A binder for this site on the UPF0235 protein C0J27_04235, from Candidatus Dependentiae, has a mixed surface to cover. Aromatic and aliphatic side chains lie among aspartates and accessible backbone groups, so burying the nonpolar parts also means finding partners for polar atoms that lose their water.

The target sequence: MALRLEIKVVPCSGKLHFALDKQQRLKCYLKAAPQDGQANYELIKFIAKSCGVTQADVDIVAGLISRNKVLLITTCLSYEQFLHKVGLEKQVEIF

The starting binder, a 113-residue nanobody: DVQLQASGGGSVQAGGSLRLSCVASQNIFENSMAGWYRQVPGSQRERVALIIGSGTMYAGSVEGRFTISRDNAKNSIYLQMNNLKPEDSAVYYCRASKGGIYWGQGTQVTVSS

Predicted structure:
């Protein structure tokens, strides 16, 4: 079982947290610099902690040198459950 | 289909050295997240070393003793393990992440005191 996350990474932000943009796309703010491996390593650790899995369960399968990444996470969490777990919810129309 | 083949495990006395090799059937290690992982029976698999681009990262317990490297021409990654300790005994696995996740079969490392 795997959760696929498409995520835009914002390195050197002074923060470590998730957010949703206006198009409801997932963003991850990182403190680490974008240089070889640093931001990717921090992302892997943060995702693993957020999902309650080990770092071995988190893989960056596309976008290694891009801010737009695809991750595969070995977990039973759905995307909606992941969002809830990190304190986010999809925008719901109030009309 | 990508196949990873790990080798180089064995038995050594504490303080000894081993070099693990992982050969891929295709060019998978270039521009990939690749690494070495280990597992002791009854425990979760832990990351030992990771190579992404030119960057390397190590578990704190092995930093300064283990070195990961990549040879794209040979479709291989390596783990040089120096000053081995009994707590390094485990099954070691190589992994590559490029479009998907690929694991090698394990190679046993046993370190005697």
């Amino acid at each position: 079982m795997a959760l696929r996350l498409e995520i835009k990474v914002v390195p050197c932000s002074g923060k470590l947290h998730f957010a949703l943009d206006k198009q409801q796309r997932l963003k991850c703010y990182l403190k680490a610099a974008p240089q070889d491996g640093q931001a990717n390593y921090e992302l892997i650790k943060f995702i693993a902690k957020s999902c309650g899995v080990t770092q071995a369960d988190v893989d960056i399968v596309a976008g290694l040198i891009s801010r737009n990444k695809v991750l595969l996470i070995t977990t039973c969490l759905s995307y909606e459950q992941f969002l809830h777990k990190v304190g986010l919810e999809k925008q719901v129309e109030i009309f | 289909d990508v196949q990873l083949q790990a080798s180089g495990g064995g038995s050594v006395q504490a303080g000894g050295s081993l070099r693990l090799s992982c050969v891929a059937s295709q060019n998978i290690f270039e521009n990939s997240m690749a690494g070495w992982y280990r597992q002791v029976p009854g425990s979760q698999r832990e990351r030992v070393a990771l190579i992404i681009g030119s960057g390397t990262m190590y578990a704190g317990s092995v930093e300064g003793r283990f070195t990961i490297s990549r040879d794209n021409a040979k479709n291989s990654i390596y783990l040089q393990m120096n000053n081995l300790k009994p707590e390094d005994s485990a099954v070691y696995y190589c992994r590559a992440s490029k479009g998907g996740i690929y694991w090698g079969q394990g190679t046993q490392v046993t370190v005697s005191s």

All structures and binding effects described here are computed, and none is measured. Numbering is sequential along each chain and follows no antibody scheme.

In the starting model, the binder's CDR3 meets the target strand around Asp59 and Val61, CDR1 reaches target Ile44, and CDR2 covers target Asp36, Tyr41 and Leu64. The framework lies against target Gln55 and Ala56. Each candidate is made from, and compared with, the best design so far, called the baseline. Changes are always in the binder.

## Candidate 1

Asn31Leu + Gly55Ala + Ile101Leu alters all three CDRs. Asn31 and Gly55 only graze target Leu64 and Asp36, respectively, while Ile101 rests on target Asp59 and Leu72. The predicted classification is affinity-neutral, and the baseline stays. Leu31 reaches target Ile65 and Leu101 adds target Val61, but the extra nonpolar contact brings no evident net benefit.

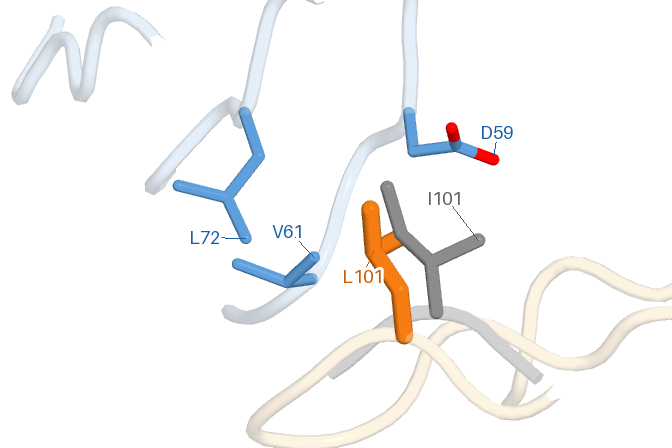
Ile101Leu beside target Asp59, Val61 and Leu72, with the old side chain gray, the new one orange and target residues blue. Dashes in these pictures mark polar contacts in a single prediction; the text goes by what most predictions agree on, which may be fewer bonds.

## Candidate 2

Arg95Pro replaces a CDR3 arginine that forms a salt bridge with target Asp59 and a hydrogen bond to the backbone of target Ala56. Carrying it, the binder is predicted to interact far more weakly than the baseline. No reliable pose emerges. Proline can supply neither interaction and may also distort the base of the loop.

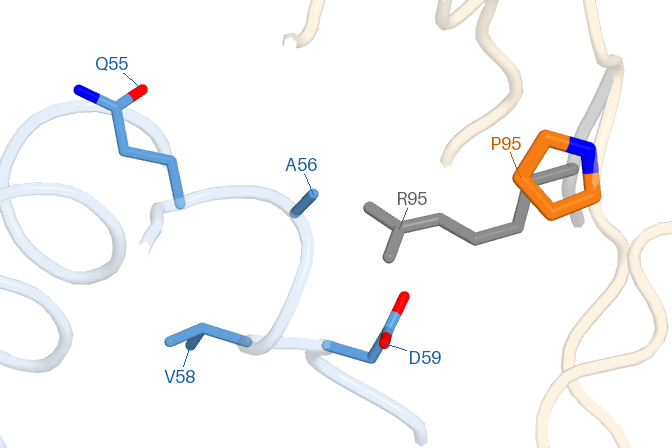
Arg95Pro, overlaid on the baseline pose, near target Ala56 and Asp59.

## Candidate 3

Arg95Lys exchanges the same partner of target Ala56 and Asp59 for another cation. The expectation is that it strengthens binding greatly, and it becomes the baseline. Lysine keeps both the hydrogen bond and the salt bridge, so the contacts do not explain the gain. Its compact ammonium group may fit between these partners more easily than a broad guanidinium.

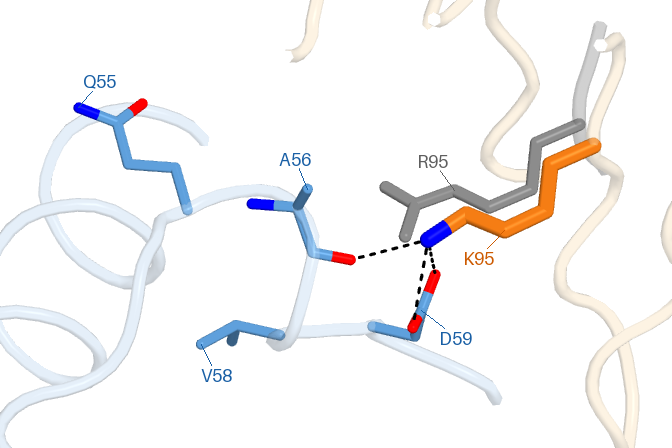
Arg95Lys beside target Gln55, Ala56, Val58 and Asp59.

## Candidate 4

Met57Pro changes a CDR2 residue lying against target Tyr41. It is computed to be affinity-enhancing and is carried forward with Lys95. Proline still touches Tyr41, and binder Arg47 now lies against that tyrosine and hydrogen-bonds to it, giving up its packing with target Gln55. Binder Ile52 shifts from target Leu64 to Asn40. The shorter, rigid residue may steady the backbone and make room for Arg47.

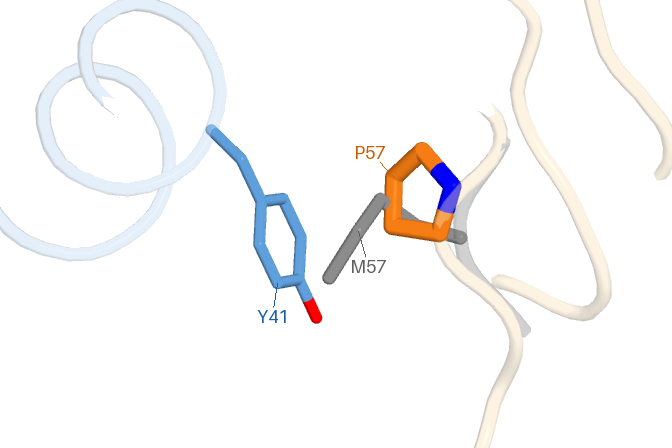
Met57Pro beside target Tyr41.

## Candidate 5

Lys95Ser + Ser97Asp + Ile101Tyr replaces three CDR3 contacts with target Asp59: a salt bridge, a hydrogen bond and a nonpolar contact that extends to target Leu72. The modelled interaction is far weaker than the baseline's, with no dependable pose. Removing a positive charge and adding a negative one beside Asp59 is a plausible cause, though the three effects cannot be separated.

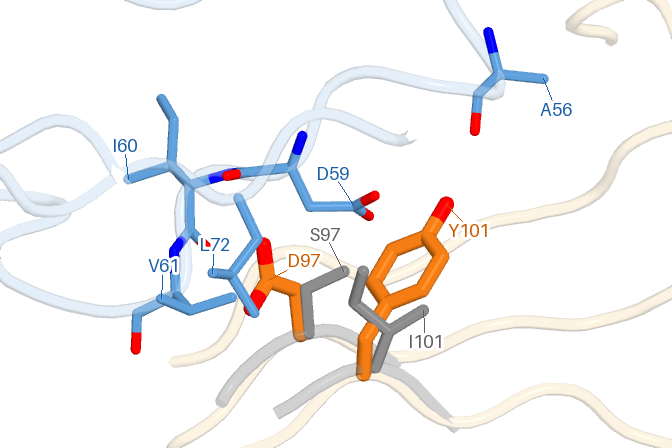
Ile101Tyr and Ser97Asp, overlaid on the baseline pose, near target Asp59, Val61 and Leu72.

## Candidate 6

Gly55Ala, now alone, adds a methyl group where CDR2 brushes target Asp36 and Gly37. The prediction is that it weakens binding. Alanine nevertheless lies against Gly37 and makes a backbone-to-backbone hydrogen bond with Asp36, so the contacts do not account for the loss. The turn may prefer a conformation that glycine adopts more easily, a cost that the different background of candidate 1 could have masked.

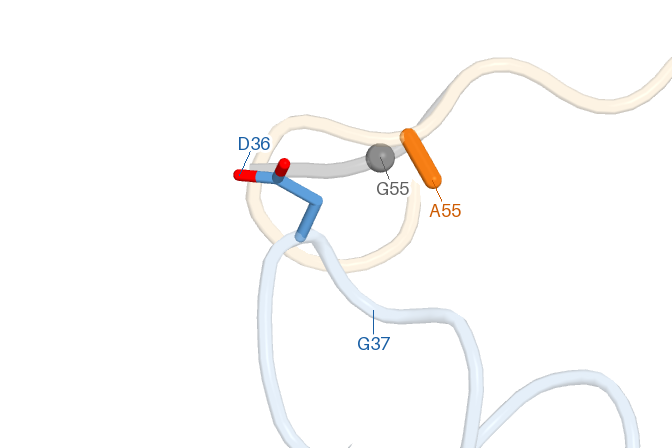
Gly55Ala beside target Asp36 and Gly37.

## Candidate 7

Lys95Gln puts a neutral amide in place of the charge linking target Asp59 and the Ala56 backbone. It is classed as strongly affinity-reducing in the prediction. Glutamine hydrogen-bonds to Asp59, but the salt bridge and the Ala56 bond disappear, and binder Arg47 leaves target Tyr41. A neutral donor seems to be a poor substitute for a cation here.

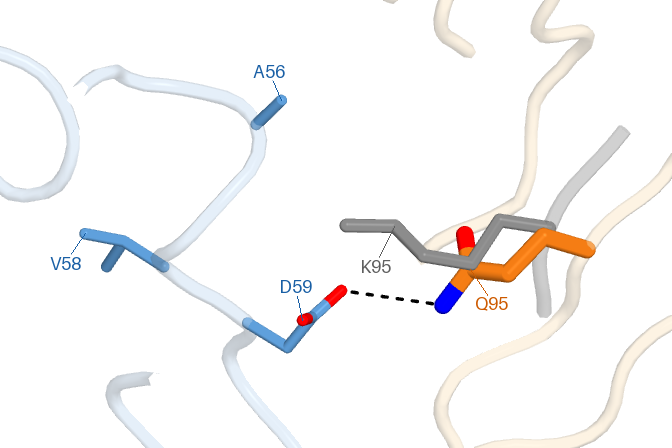
Lys95Gln beside target Ala56, Val58 and Asp59.

## Candidate 8

Ser54Arg lengthens a CDR2 residue that skims target Asp36 and Gly37. With it, the computed interaction roughly matches the baseline's, and the change is not kept. The arginine makes only glancing contact with Asp36 and forms no salt bridge, probably remaining mostly in solvent.

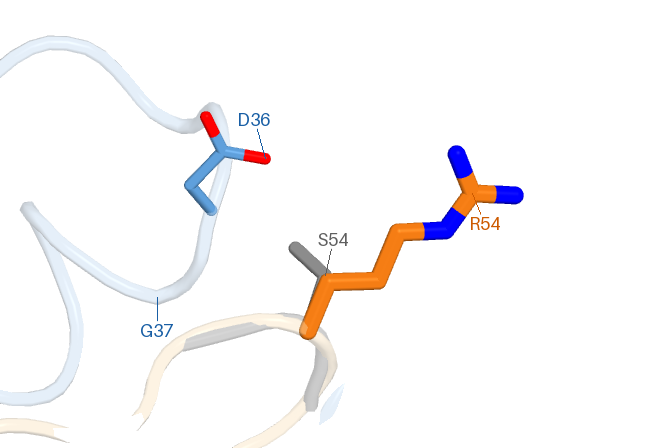
Ser54Arg beside target Asp36 and Gly37.

## Candidate 9

Ile101Asp introduces an acid where isoleucine covers target Asp59 and Leu72. It is expected to weaken binding greatly, and the binder cannot be placed with confidence. A carboxylate would likely repel Asp59 while depriving Leu72 of a nonpolar neighbor.

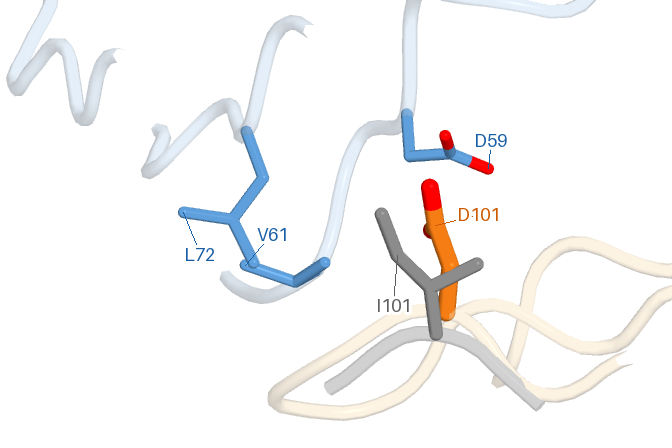
Ile101Asp, overlaid on the baseline pose, near target Asp59, Val61 and Leu72.

## Candidate 10

Met33Phe replaces the CDR1 side chain nestled against target Ile44, Asp59 and Ile60. The modelled effect is strongly affinity-reducing. Phenylalanine still touches Ile44 and Asp59 but loses Ile60, which suggests that a rigid ring cannot follow this surface as a flexible chain does.

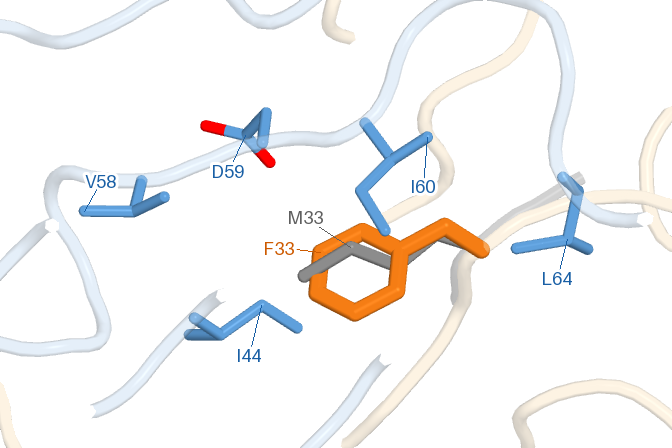
Met33Phe beside target Ile44, Asp59 and Ile60.

## Candidate 11

Pro57Phe + Lys95Arg + Gly99Tyr changes the proline on target Tyr41, the lysine at target Ala56 and Asp59, and a CDR3 glycine whose backbone bonds to that of target Val61. The resulting interaction is predicted to be far weaker than the baseline's. Each position keeps its partners, but binder Arg47 loses Tyr41. Undoing the Lys95 and Pro57 gains probably contributes, and the effect of Tyr99 remains unknown.

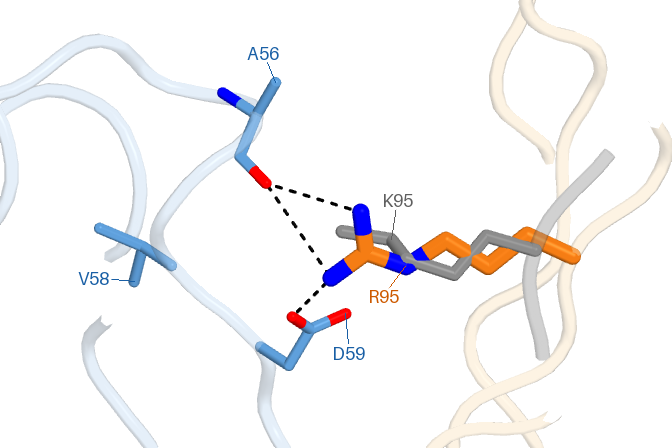
Lys95Arg beside target Ala56, Val58 and Asp59.

## Candidate 12

Gly53Met adds a side chain at a CDR2 position that scarcely reaches target Leu64. The computed result is that it weakens binding. Methionine settles against target Gly37 and Leu64, while binder Arg47 loses target Tyr41 and binder Gln44 loses target Thr54. Bulk at this edge may shift the binder at the expense of its framework contacts.

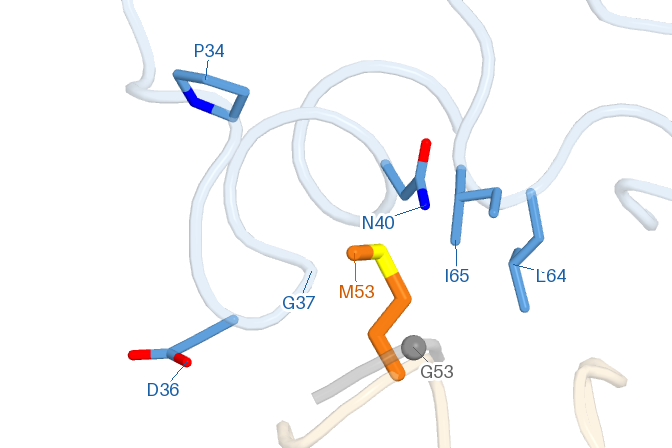
Gly53Met beside target Gly37, Asn40 and Leu64.

## Candidate 13

Ser54Tyr + Lys95Gln + Ser97Asn alters the serine lightly touching target Asp36 and Gly37, along with both polar partners of target Asp59. The set is predicted to be strongly affinity-reducing and yields no trustworthy pose. Lys95Gln alone already carries a large predicted penalty, so the result says little about the other two changes.

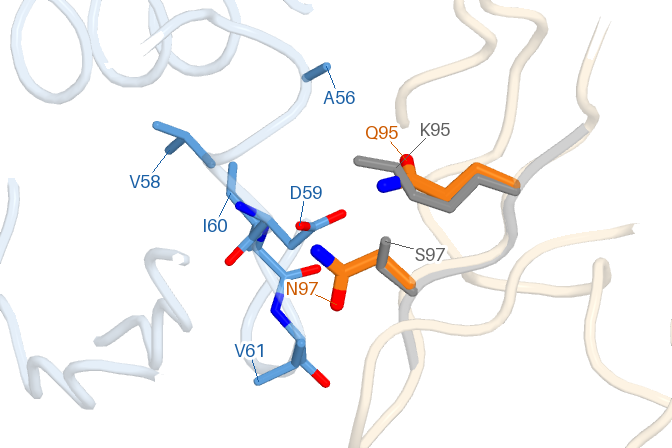
Ser97Asn and Lys95Gln, overlaid on the baseline pose, near target Ala56, Asp59 and Val61.

## Candidate 14

Ser97Arg places a cation where a small hydroxyl hydrogen-bonds to target Asp59. Carrying it, the binder has a far weaker modelled interaction than the baseline, and its placement is uncertain. Although the charge complements Asp59, there is probably too little room for arginine between CDR3 and the target strand.

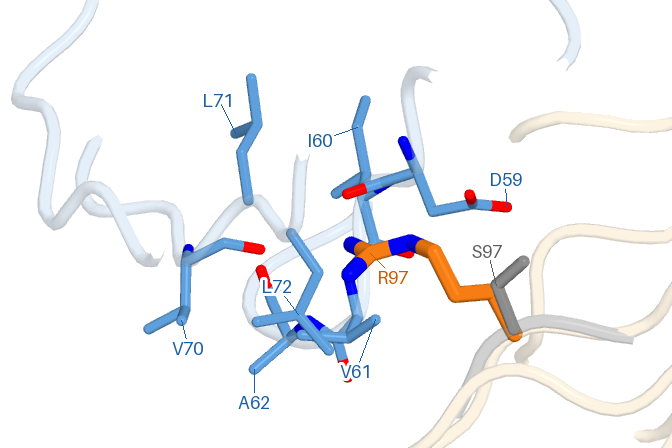
Ser97Arg, overlaid on the baseline pose, near target Asp59, Val61 and Leu72.

## Candidate 15

Ile52Trp enlarges the CDR2 residue seated on target Gly37, Asn40 and Tyr41. The expectation is that it weakens binding greatly. Tryptophan retains those neighbors and adds target Ile44 and Leu64, so lost contact is not the explanation. Accommodating the large ring may strain the interface.

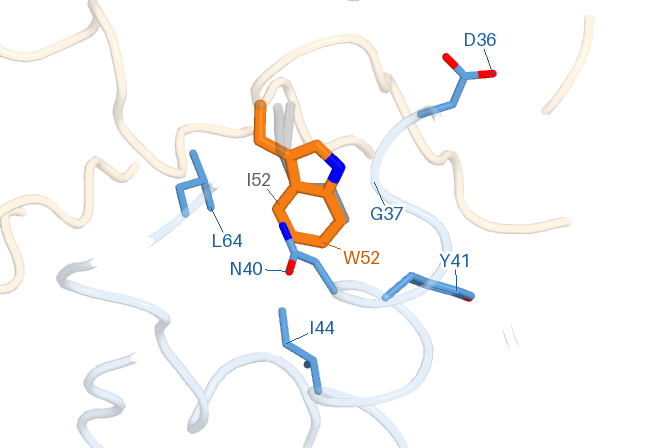
Ile52Trp among target Gly37, Asn40, Tyr41, Ile44 and Leu64.

## Candidate 16

Gly55Lys gives a long, charged side chain to the position just touching target Asp36 and Gly37. Its computed classification is affinity-reducing. Lysine lies along target Gly37, Gln38 and Tyr41 without pairing with Asp36. Framework contacts with target Thr54 and Ala56 are lost, as is binder Arg47's hydrogen bond to Tyr41. As with alanine, the turn appears to prefer glycine.

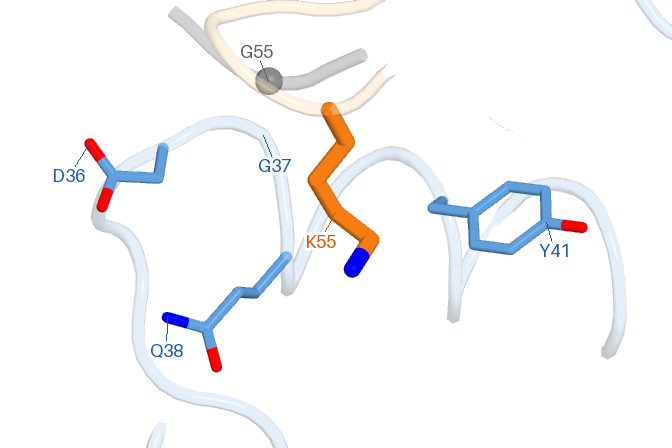
Gly55Lys beside target Asp36, Gly37, Gln38 and Tyr41.

## Candidate 17

Ser97Asn, on its own, swaps the hydroxyl bonded to target Asp59 for an amide. The binder's predicted interaction is far weaker than the baseline's, and no convincing pose is found. Asparagine can donate hydrogen bonds, as arginine can, so serine's small size and geometry are probably what matter.

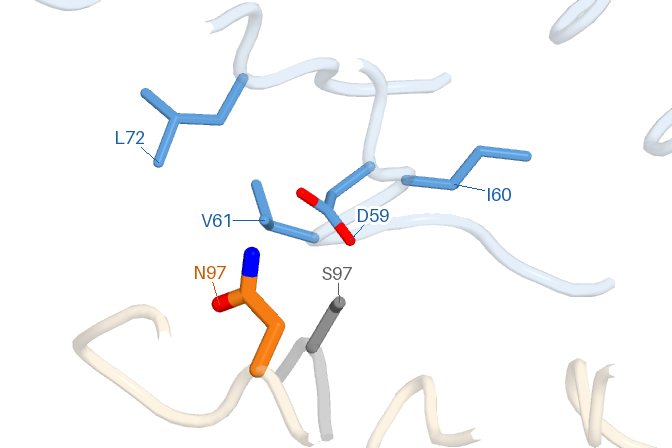
Ser97Asn beside target Asp59, Ile60, Val61 and Leu72.

## Candidate 18

Met33Gln + Ser54Arg + Ile101Pro spans the three CDRs. Met33 touches target Ile44, Asp59 and Ile60, Ser54 grazes target Asp36 and Gly37, and Ile101 covers target Asp59 and Leu72. The prediction is that the combination strengthens binding, and it becomes the baseline.

Gln33 stays against Ile44 and hydrogen-bonds to the backbone of target Val58 and Ile60. Arg54 now forms a salt bridge with Asp36, while Pro101 keeps Asp59 but releases Leu72. Satisfying the strand's backbone is a plausible source of the gain, especially as Ser54Arg alone is predicted to be neutral. However, the arginine behaves differently here, and no single change can take the credit.

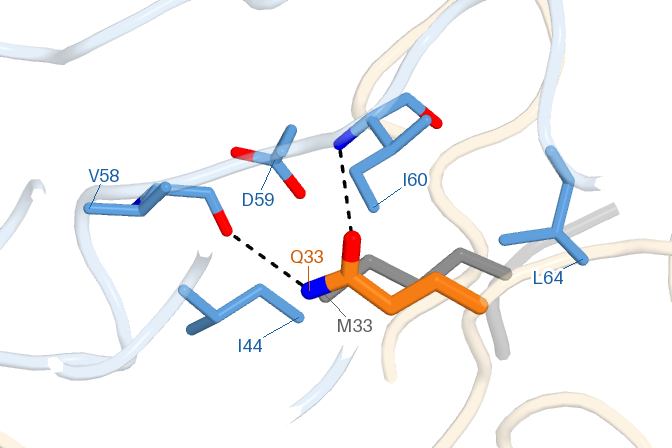
Met33Gln beside target Ile44, Val58, Asp59 and Ile60.

## The resulting design

Candidate 18 is the best overall, with far stronger predicted binding than the start and a confidently modelled interface. It carries Met33Gln + Ser54Arg + Met57Pro + Arg95Lys + Ile101Pro.

Its sequence: DVQLQASGGGSVQAGGSLRLSCVASQNIFENSQAGWYRQVPGSQRERVALIIGRGTPYAGSVEGRFTISRDNAKNSIYLQMNNLKPEDSAVYYCKASKGGPYWGQGTQVTVSS

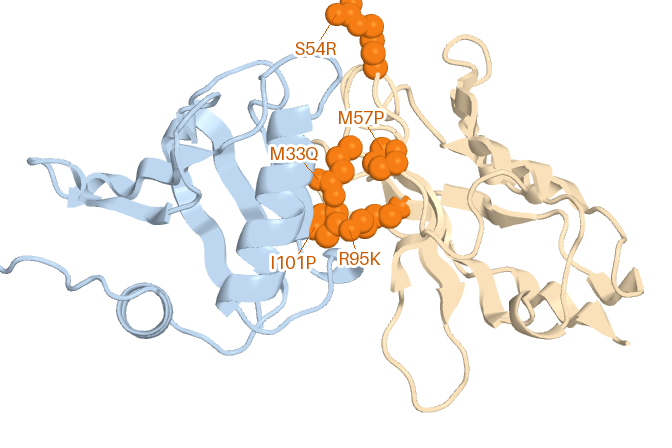
The final complex, with the target pale blue, the binder pale orange and side chains that differ from the start as orange spheres.

## What the target asks of a binder

Above all, the predictions favor a close fit around target Asp59. That means a cation at binder position 95, with lysine well ahead of arginine, and a small serine at 97. Position 101 suits a nonpolar residue: isoleucine, or leucine or proline in the combinations tried. Backbone groups on the same target strand offer further anchors, met by the backbone of binder Gly99 and the amide of binder Gln33, a position where slender, flexible chains fare best.

Around target Tyr41, the favored arrangement has binder Pro57, a moderately sized Ile52 and framework Arg47, whose role is inferred from contacts alone. Near target Asp36, the models prefer glycine at binder positions 53 and 55 and accept serine or arginine at 54.

The predictions argue against removing the charge at binder position 95, enlarging 97, placing acids near target Asp59, and putting aromatic bulk at binder positions 33 or 52. They also caution against enlarging CDR2 residues simply to touch more of the target: single changes at 52, 53 and 55 all add contact while lowering predicted affinity.